# Designing a minibinder for a halobacterial DUF2087 domain-containing protein

Target sequence: MTHALTYDRDPAAVFADCRDRGRLPRNDALELIVLERLLDDADVTVGETYQKAALNDRLDDAFDDATVRRELVNLGYLQYDNTTNEYTVVKTRLSEAEIRDTTRLADHARDLGVLD

Starting binder: SEEELEEEEDTIEYYFYVRMREARSVEEFEEIRRRIRRTVERLSRFSEERRRELYERLMRQVDRYLEEFLEELEEAEAQ

Predicted complex (target, then binder):
């Protein structure tokens, strides 16, 4: 159910708008753009493990940190260990194949195209 | 503990966030509001003030995502 108009918008402008509103977009393609920019801005390193508080401090505080962390885990960017309360960075980008394999995104993969 | 209450709050907020992303009609957003009220009312471990604050935060989010949904409809009709 991804709107075609959302694909034609400037990603930097979309991120700025979402940041001003303090929430992740409903559109899946735009959400991935926003999450990946949040990871870039957090300056995390693939393979490193962060305590919850340390990760929160690195995430842009315009967004709700609990929602961002849970989305990042559910979409495969982070792995969460509930015995240590730690997050390990698995990837900062999803490939086209990973998008197709993600259950939530699979219905929209044809409409999303290849995310740049 | 305070940590346990915060985690429960985060879980509830995330659950409703997912519902708000998935909603495809105004009626579904209204159902989300009703479910929020029922869920918050049952939080016996939370103080009345904490329940009210959570309720208000969730309702503001419904308003925001409903607005975004309505924008989506306007754009689709213009196509």
């Amino acid at each position: 159910m991804t709107h075609a108009l959302t694909y034609d918008r400037d990603p930097a402008a979309v991120f700025a708008d979402c940041r001003d509103r303090g929430r992740l977009p409903r559109n899946d393609a735009l959400e991935l753009i926003v999450l990946e920019r949040l990871l870039d801005d957090a300056d995390v390193t693939v393979g490193e493990t962060y305590q919850k508080a340390a990760l929160n401090d690195r995430l842009d505080d315009a967004f709700d940190d609990a929602t961002v962390r849970r989305e990042l885990v559910n979409l495969g960017y982070l792995q969460y260990d509930n015995t240590t309360n730690e997050y390990t960075v698995v990837k900062t980008r999803l490939s086209e194949a990973e998008i197709r394999d993600t259950t939530r995104l699979a219905d929209h993969a044809r409409d999303l195209g290849v995310l740049d | 503990s305070e940590e346990e209450l915060e985690e429960e709050e985060d879980t509830i907020e995330y659950y409703f966030y997912v519902r708000m992303r998935e909603a495809r009609s105004v009626e579904e957003f209204e159902e989300i509001r009703r479910r929020i009220r029922r869920t918050v009312e049952r939080l016996s471990r939370f103080s009345e003030e904490r329940r009210r604050e959570l309720y208000e935060r969730l309702m503001r989010q419904v308003d925001r995502y409903l607005e975004e949904f309505l924008e989506e409809l306007e754009e689709a009709e213009a196509q």

All structures and binding outcomes here are computed predictions, and none comes from an experiment.

## The first helix and its neighbors

Round 1 makes Y17F, A23D, E71T and A76G, and computed binding goes down sharply. The binder's Tyr17 lies against target Leu24, Thr67 and Glu71 and hydrogen-bonds to Glu31, using a hydroxyl that phenylalanine lacks. That loss may matter, but the variant has no reliable placement, and all four changes remain suspects.

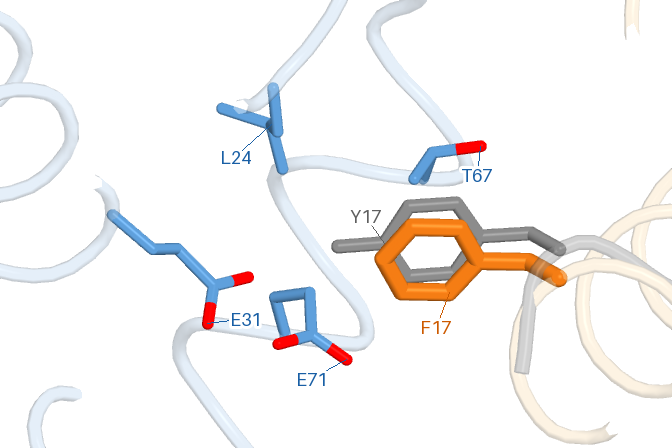
Y17F overlaid on the earlier pose near target Leu24, Glu31, Thr67 and Glu71, with the old side chain gray, the new one orange and target residues blue. Throughout, dashed lines are the polar contacts of just the one model drawn; the text goes by what most predictions agree on, which may be fewer bonds.

Round 2, with R21E, Y65E, E71M and E72F, is expected to hurt badly. The binder's Arg21 forms salt bridges with target Asp28 and Glu31, which would probably repel a glutamate. Also removed are Tyr65's ring, which rests on target Arg23 and Arg26, and two acids that pair with target arginines. The resulting pose is uncertain.

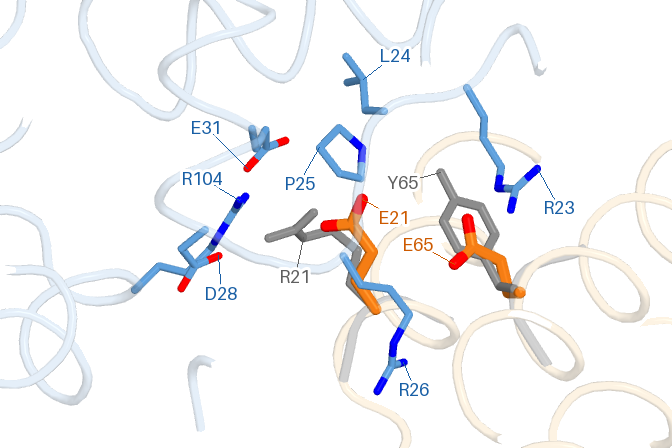
R21E and Y65E overlaid on the earlier pose near target Arg23, Arg26, Asp28 and Glu31.

In round 3, Y14P, Y65A and F69Y give a much poorer predicted binder that cannot be placed reliably. The binder's Tyr14 covers target Thr67, Arg70 and Glu71 and hydrogen-bonds to Glu71 and Asn74. Proline cannot supply those side-chain bonds and tends to disrupt helices, while alanine strips the ring from position 65.

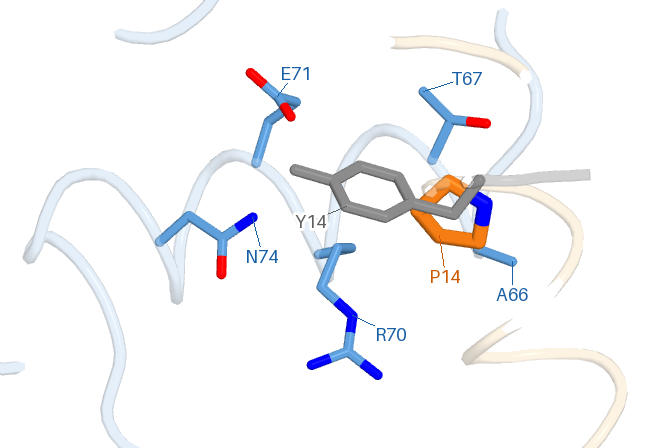
Y14P beside target Thr67, Arg70, Glu71 and Asn74.

Round 4 combines T11N, Y17L, M20K and E72N, and computed binding again falls steeply. The changes disturb the binder's hydrogen bond from Thr11 to target Arg70, the Tyr17 contacts, and the salt bridge from Glu72 to target Arg26. With no dependable pose, their effects cannot be separated.

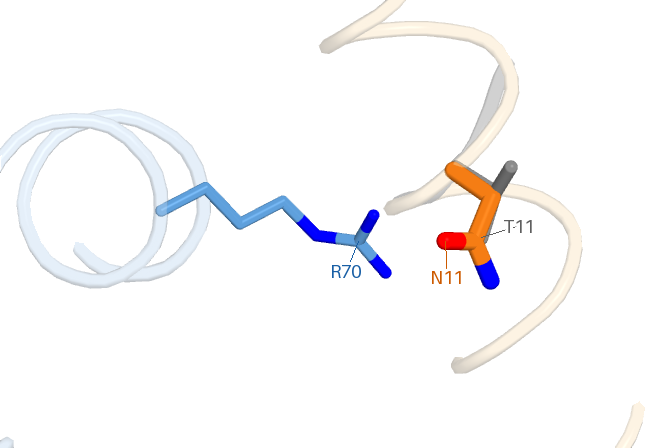
T11N overlaid on the earlier pose beside target Arg70.

## Around the target's arginine loop

Round 5 introduces E3D, R24K, Q61R and E68I, and is expected to give a much weaker binder. The binder's new Arg61 pairs with target Asp64. Ile68 still touches target Arg26, but lacks glutamate's bonds to target Arg23 and the Arg26 backbone. The binder's Arg64 also loses its hold on target Arg23, perhaps contributing to the decline. The starting binder remains the working design.

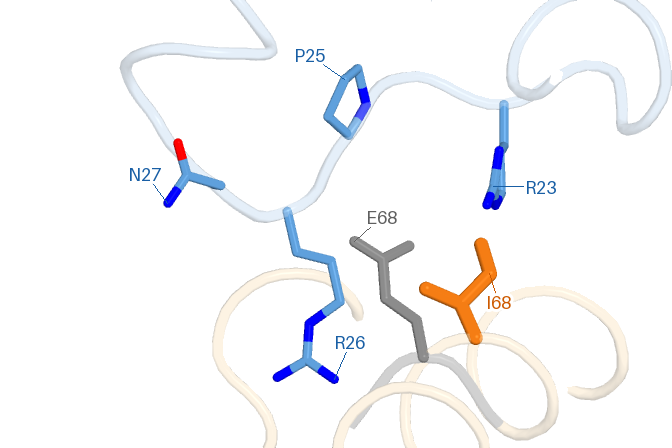
E68I beside target Arg23, Pro25, Arg26 and Asn27.

With R21K, E49A and F69Y in round 6, computed binding goes up, and all three enter the working design. The binder's Lys21 keeps the salt bridges to target Asp28 and Glu31 without sitting close to target Arg104, as arginine did. Relief of that repulsion is a plausible benefit. The binder's Tyr69 rests on target Arg26 as phenylalanine did, and position 49 stays off the interface.

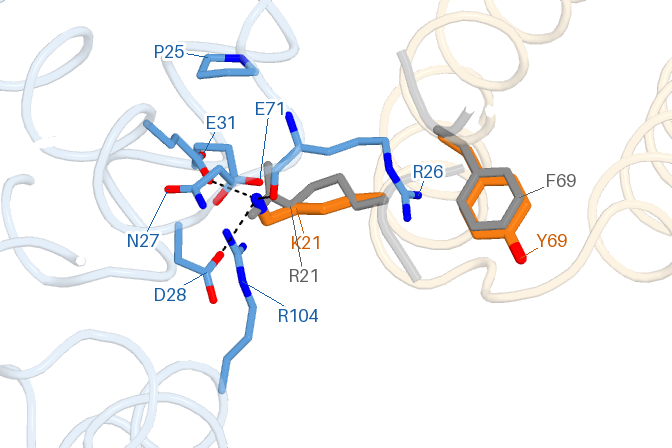
R21K and F69Y near target Arg26, Asp28, Glu31 and Arg104.

Round 7's Q61Y and E68A are expected to help, and both are carried forward. The binder's Tyr61 settles against target Asp64, and Ala68 against target Arg23. Meanwhile, the binder's Arg64 gains a hydrogen bond to the target's Gly22 backbone, and its Glu67 pairs with target Arg21. Glu68's salt bridge therefore seems dispensable, possibly because a small side chain lets its neighbors fit better.

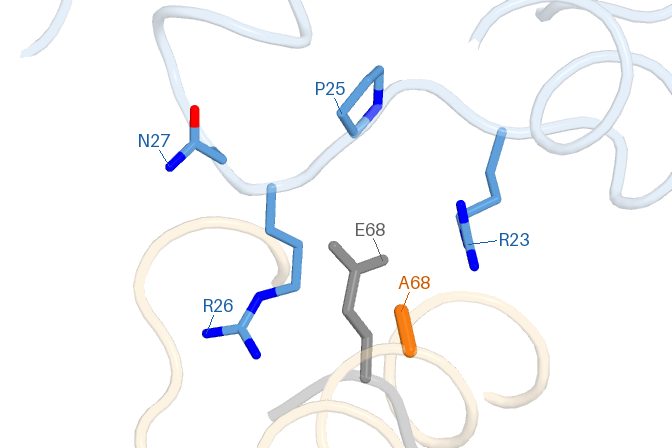
E68A beside target Arg23, Pro25, Arg26 and Asn27.

## Along both binding helices

Round 8 tries E13D, Y15I, Y17S and E75N, yielding a far poorer predicted binder with an uncertain pose. Serine at binder position 17 is probably too short to fill tyrosine's site or reach target Glu31. Y15I also removes a ring that contacts target Gly113 and Leu115, while E13D retains a negative charge at a position near target Asp64.

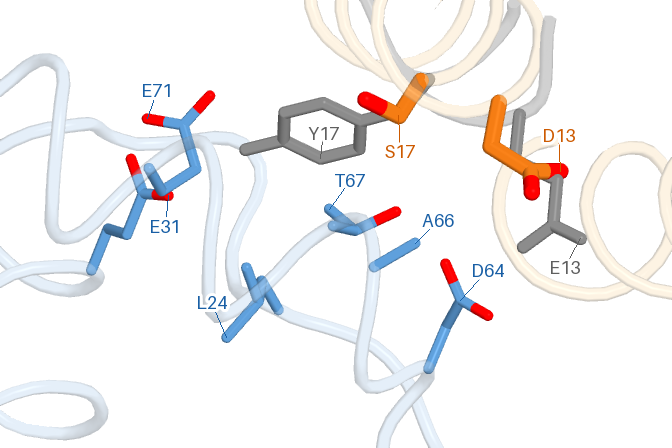
Y17S and E13D near target Leu24, Glu31, Asp64 and Glu71.

In round 9, E3D and Y14S send computed binding down sharply. The binder's Ser14 still hydrogen-bonds to target Asn74, but the contacts with target Arg70 and Glu71 disappear. The binder shifts, forming new salt bridges but losing those from its Glu7 and Asp10 to target Arg70 and Lys52, respectively. Since position 3 only grazed the target, the missing ring is the likelier cause.

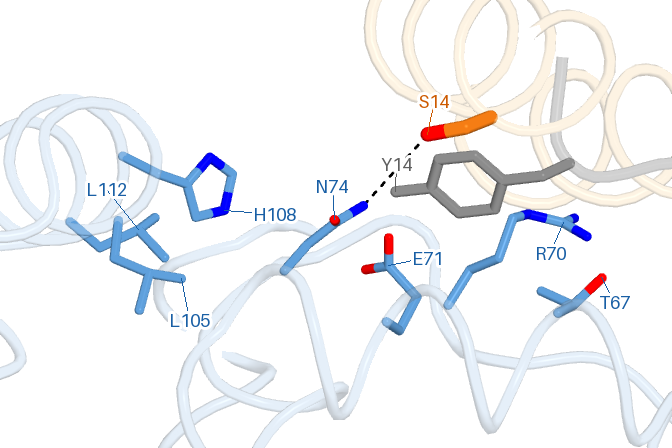
Y14S near target Thr67, Arg70, Glu71 and Asn74.

Round 10 brings E3T, E7D and E72W, which are expected to hurt greatly. The binder's Glu7 and Glu72 pair with target Arg70 and Arg26, respectively. Aspartate shortens the first side chain and tryptophan removes the second's charge, so both bridges may suffer, though no trustworthy pose confirms it.

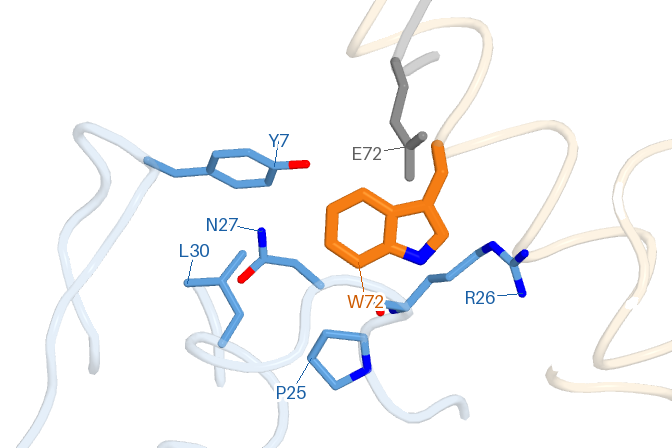
E72W near target Pro25, Arg26, Asn27 and Leu30.

Round 11, with Y14D, Y17E and A68V, is expected to be a far weaker binder, and its placement is unresolved. Two binder tyrosines become acids beside target Glu71, probably trading close packing for repulsion. Valine also adds bulk where alanine meets target Arg23.

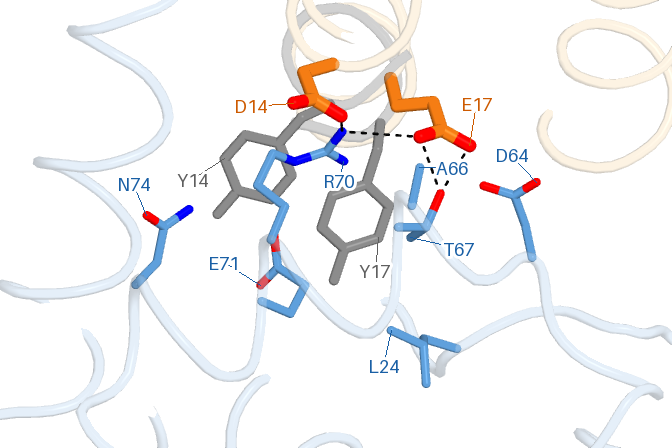
Y14D and Y17E near target Leu24, Thr67, Arg70 and Glu71.

## The binder's amino end and the Asp64 region

Round 12 makes E3R, E13T, E22Y and Y69F; computed binding goes up, and the working design takes all four. Where glutamate only brushed target Asn85, the binder's Arg3 lies against it and hydrogen-bonds to target Tyr80 and the Asn82 backbone. Thr13 removes a binder charge near target Asp64. The pose shifts, and binder Arg57 and Tyr61 now bond to that aspartate, while binder Glu67 gains a bridge to target Arg23. Any of these could contribute, whereas the contacts at positions 22 and 69 change little.

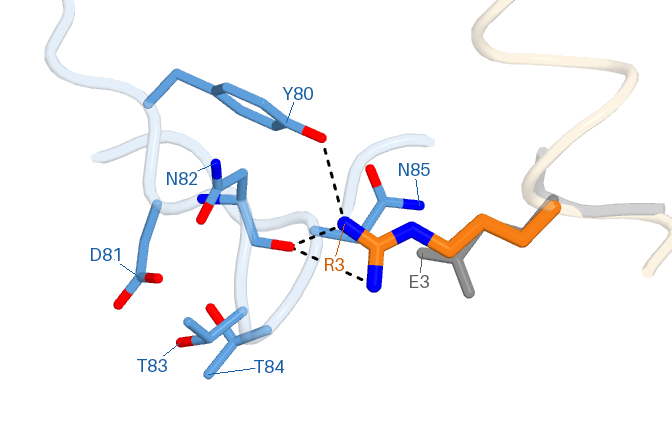
E3R beside target Tyr80, Asn82 and Asn85.

Round 13's E7D, D10H and E71D give a poorer predicted binder. The binder's His10 keeps contact with target Ala66 but loses aspartate's bridges to Lys52 and Arg69. Binder Asp7 no longer pairs with target Arg70, nor Asp71 with target Arg21 and Arg23. Both charge and reach appear to matter.

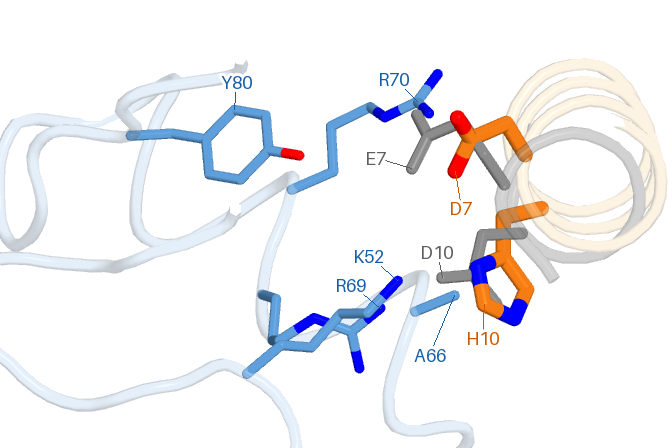
D10H and E7D near target Lys52, Ala66, Arg69 and Arg70.

In round 14, R3L, T13R, Y65I and E71Y are expected to hurt. The binder's Leu3 and Ile65 preserve packing but lose hydrogen bonds, including Tyr65's bond to the target's Leu24 backbone. Binder Tyr71 gives up both salt bridges, and Tyr61 loses its hydrogen bond to target Asp64. New bridges from binder Arg13 to target Asp64 and Asp65 apparently do not compensate.

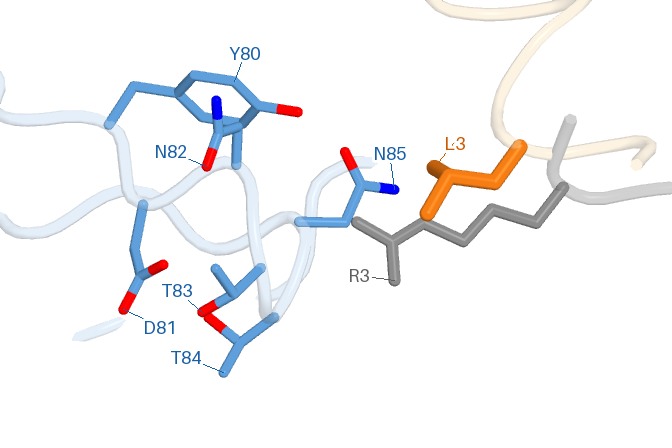
R3L beside target Tyr80, Asn82 and Asn85.

## Aromatic positions and binder Arg64

With Y14W, R64H and F69E in round 15, computed binding goes down steeply, leaving no reliable pose. Tryptophan at binder position 14 is aromatic, but bulkier and without tyrosine's hydroxyl. Binder His64 may not reach the target's Gly22 backbone, and Glu69 removes a ring from target Arg26.

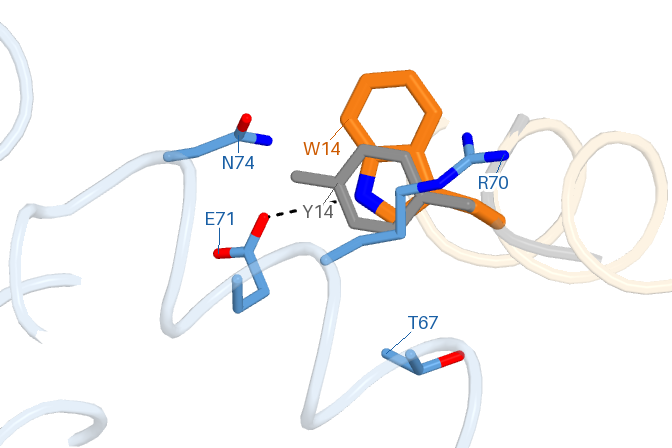
Y14W beside target Thr67, Arg70, Glu71 and Asn74.

Round 16 combines F29D, R64E and F69E into a much poorer predicted binder. The binder's Glu69 gains a salt bridge to target Arg26, but its Glu64 loses the bond to target Gly22 and only skims Arg23. Binder Tyr61 lets go of target Asp64, and binder Glu67 of target Arg23. F29D, which removes only a glancing contact, might also unsettle the binder's fold.

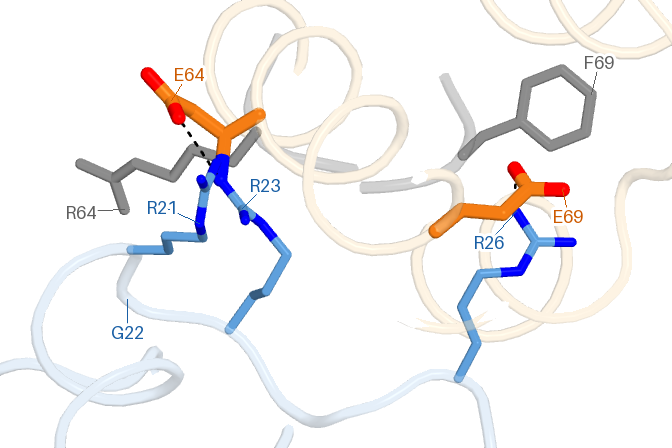
R64E and F69E near target Arg21, Gly22, Arg23 and Arg26.

## What the target favors

The best design is that of round 12, expected to be a much stronger binder than the start, with a confidently modelled interface.

Final binder: SERELEEEEDTITYYFYVRMKYARSVEEFEEIRRRIRRTVERLSRFSEARRRELYERLMRYVDRYLEAFLEELEEAEAQ

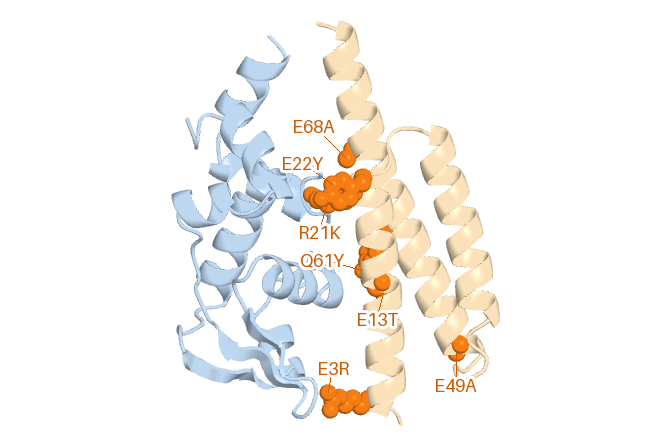
The whole final complex, with the target pale blue, the binder pale orange and side chains that differ from the start as orange spheres.

Because changes came in groups, each preference is an inference. The predictions favor tyrosines at binder positions 14, 17 and 65, where rings pack and hydroxyls can hydrogen-bond. Every variant replacing one fares worse, even with another aromatic residue.

They also favor complementary charges with enough reach. The binder's Glu7 and Asp10 serve target Lys52, Arg69 and Arg70, while its Glu67, Glu71 and Glu72 serve target Arg21, Arg23 and Arg26. Lysine suits binder position 21, facing target Asp28 and Glu31.

Around these, the predictions favor binder arginines at 3 and 64 for hydrogen bonding, Arg57 and Tyr61 beside target Asp64, neutral threonine at 13, small alanine at 68, and phenylalanine or tyrosine at 69. Avoid acids facing the target's acids, shortening the bridging glutamates, and branched side chains at 68. A new salt bridge is no guarantee of better predicted binding when neighboring contacts are lost.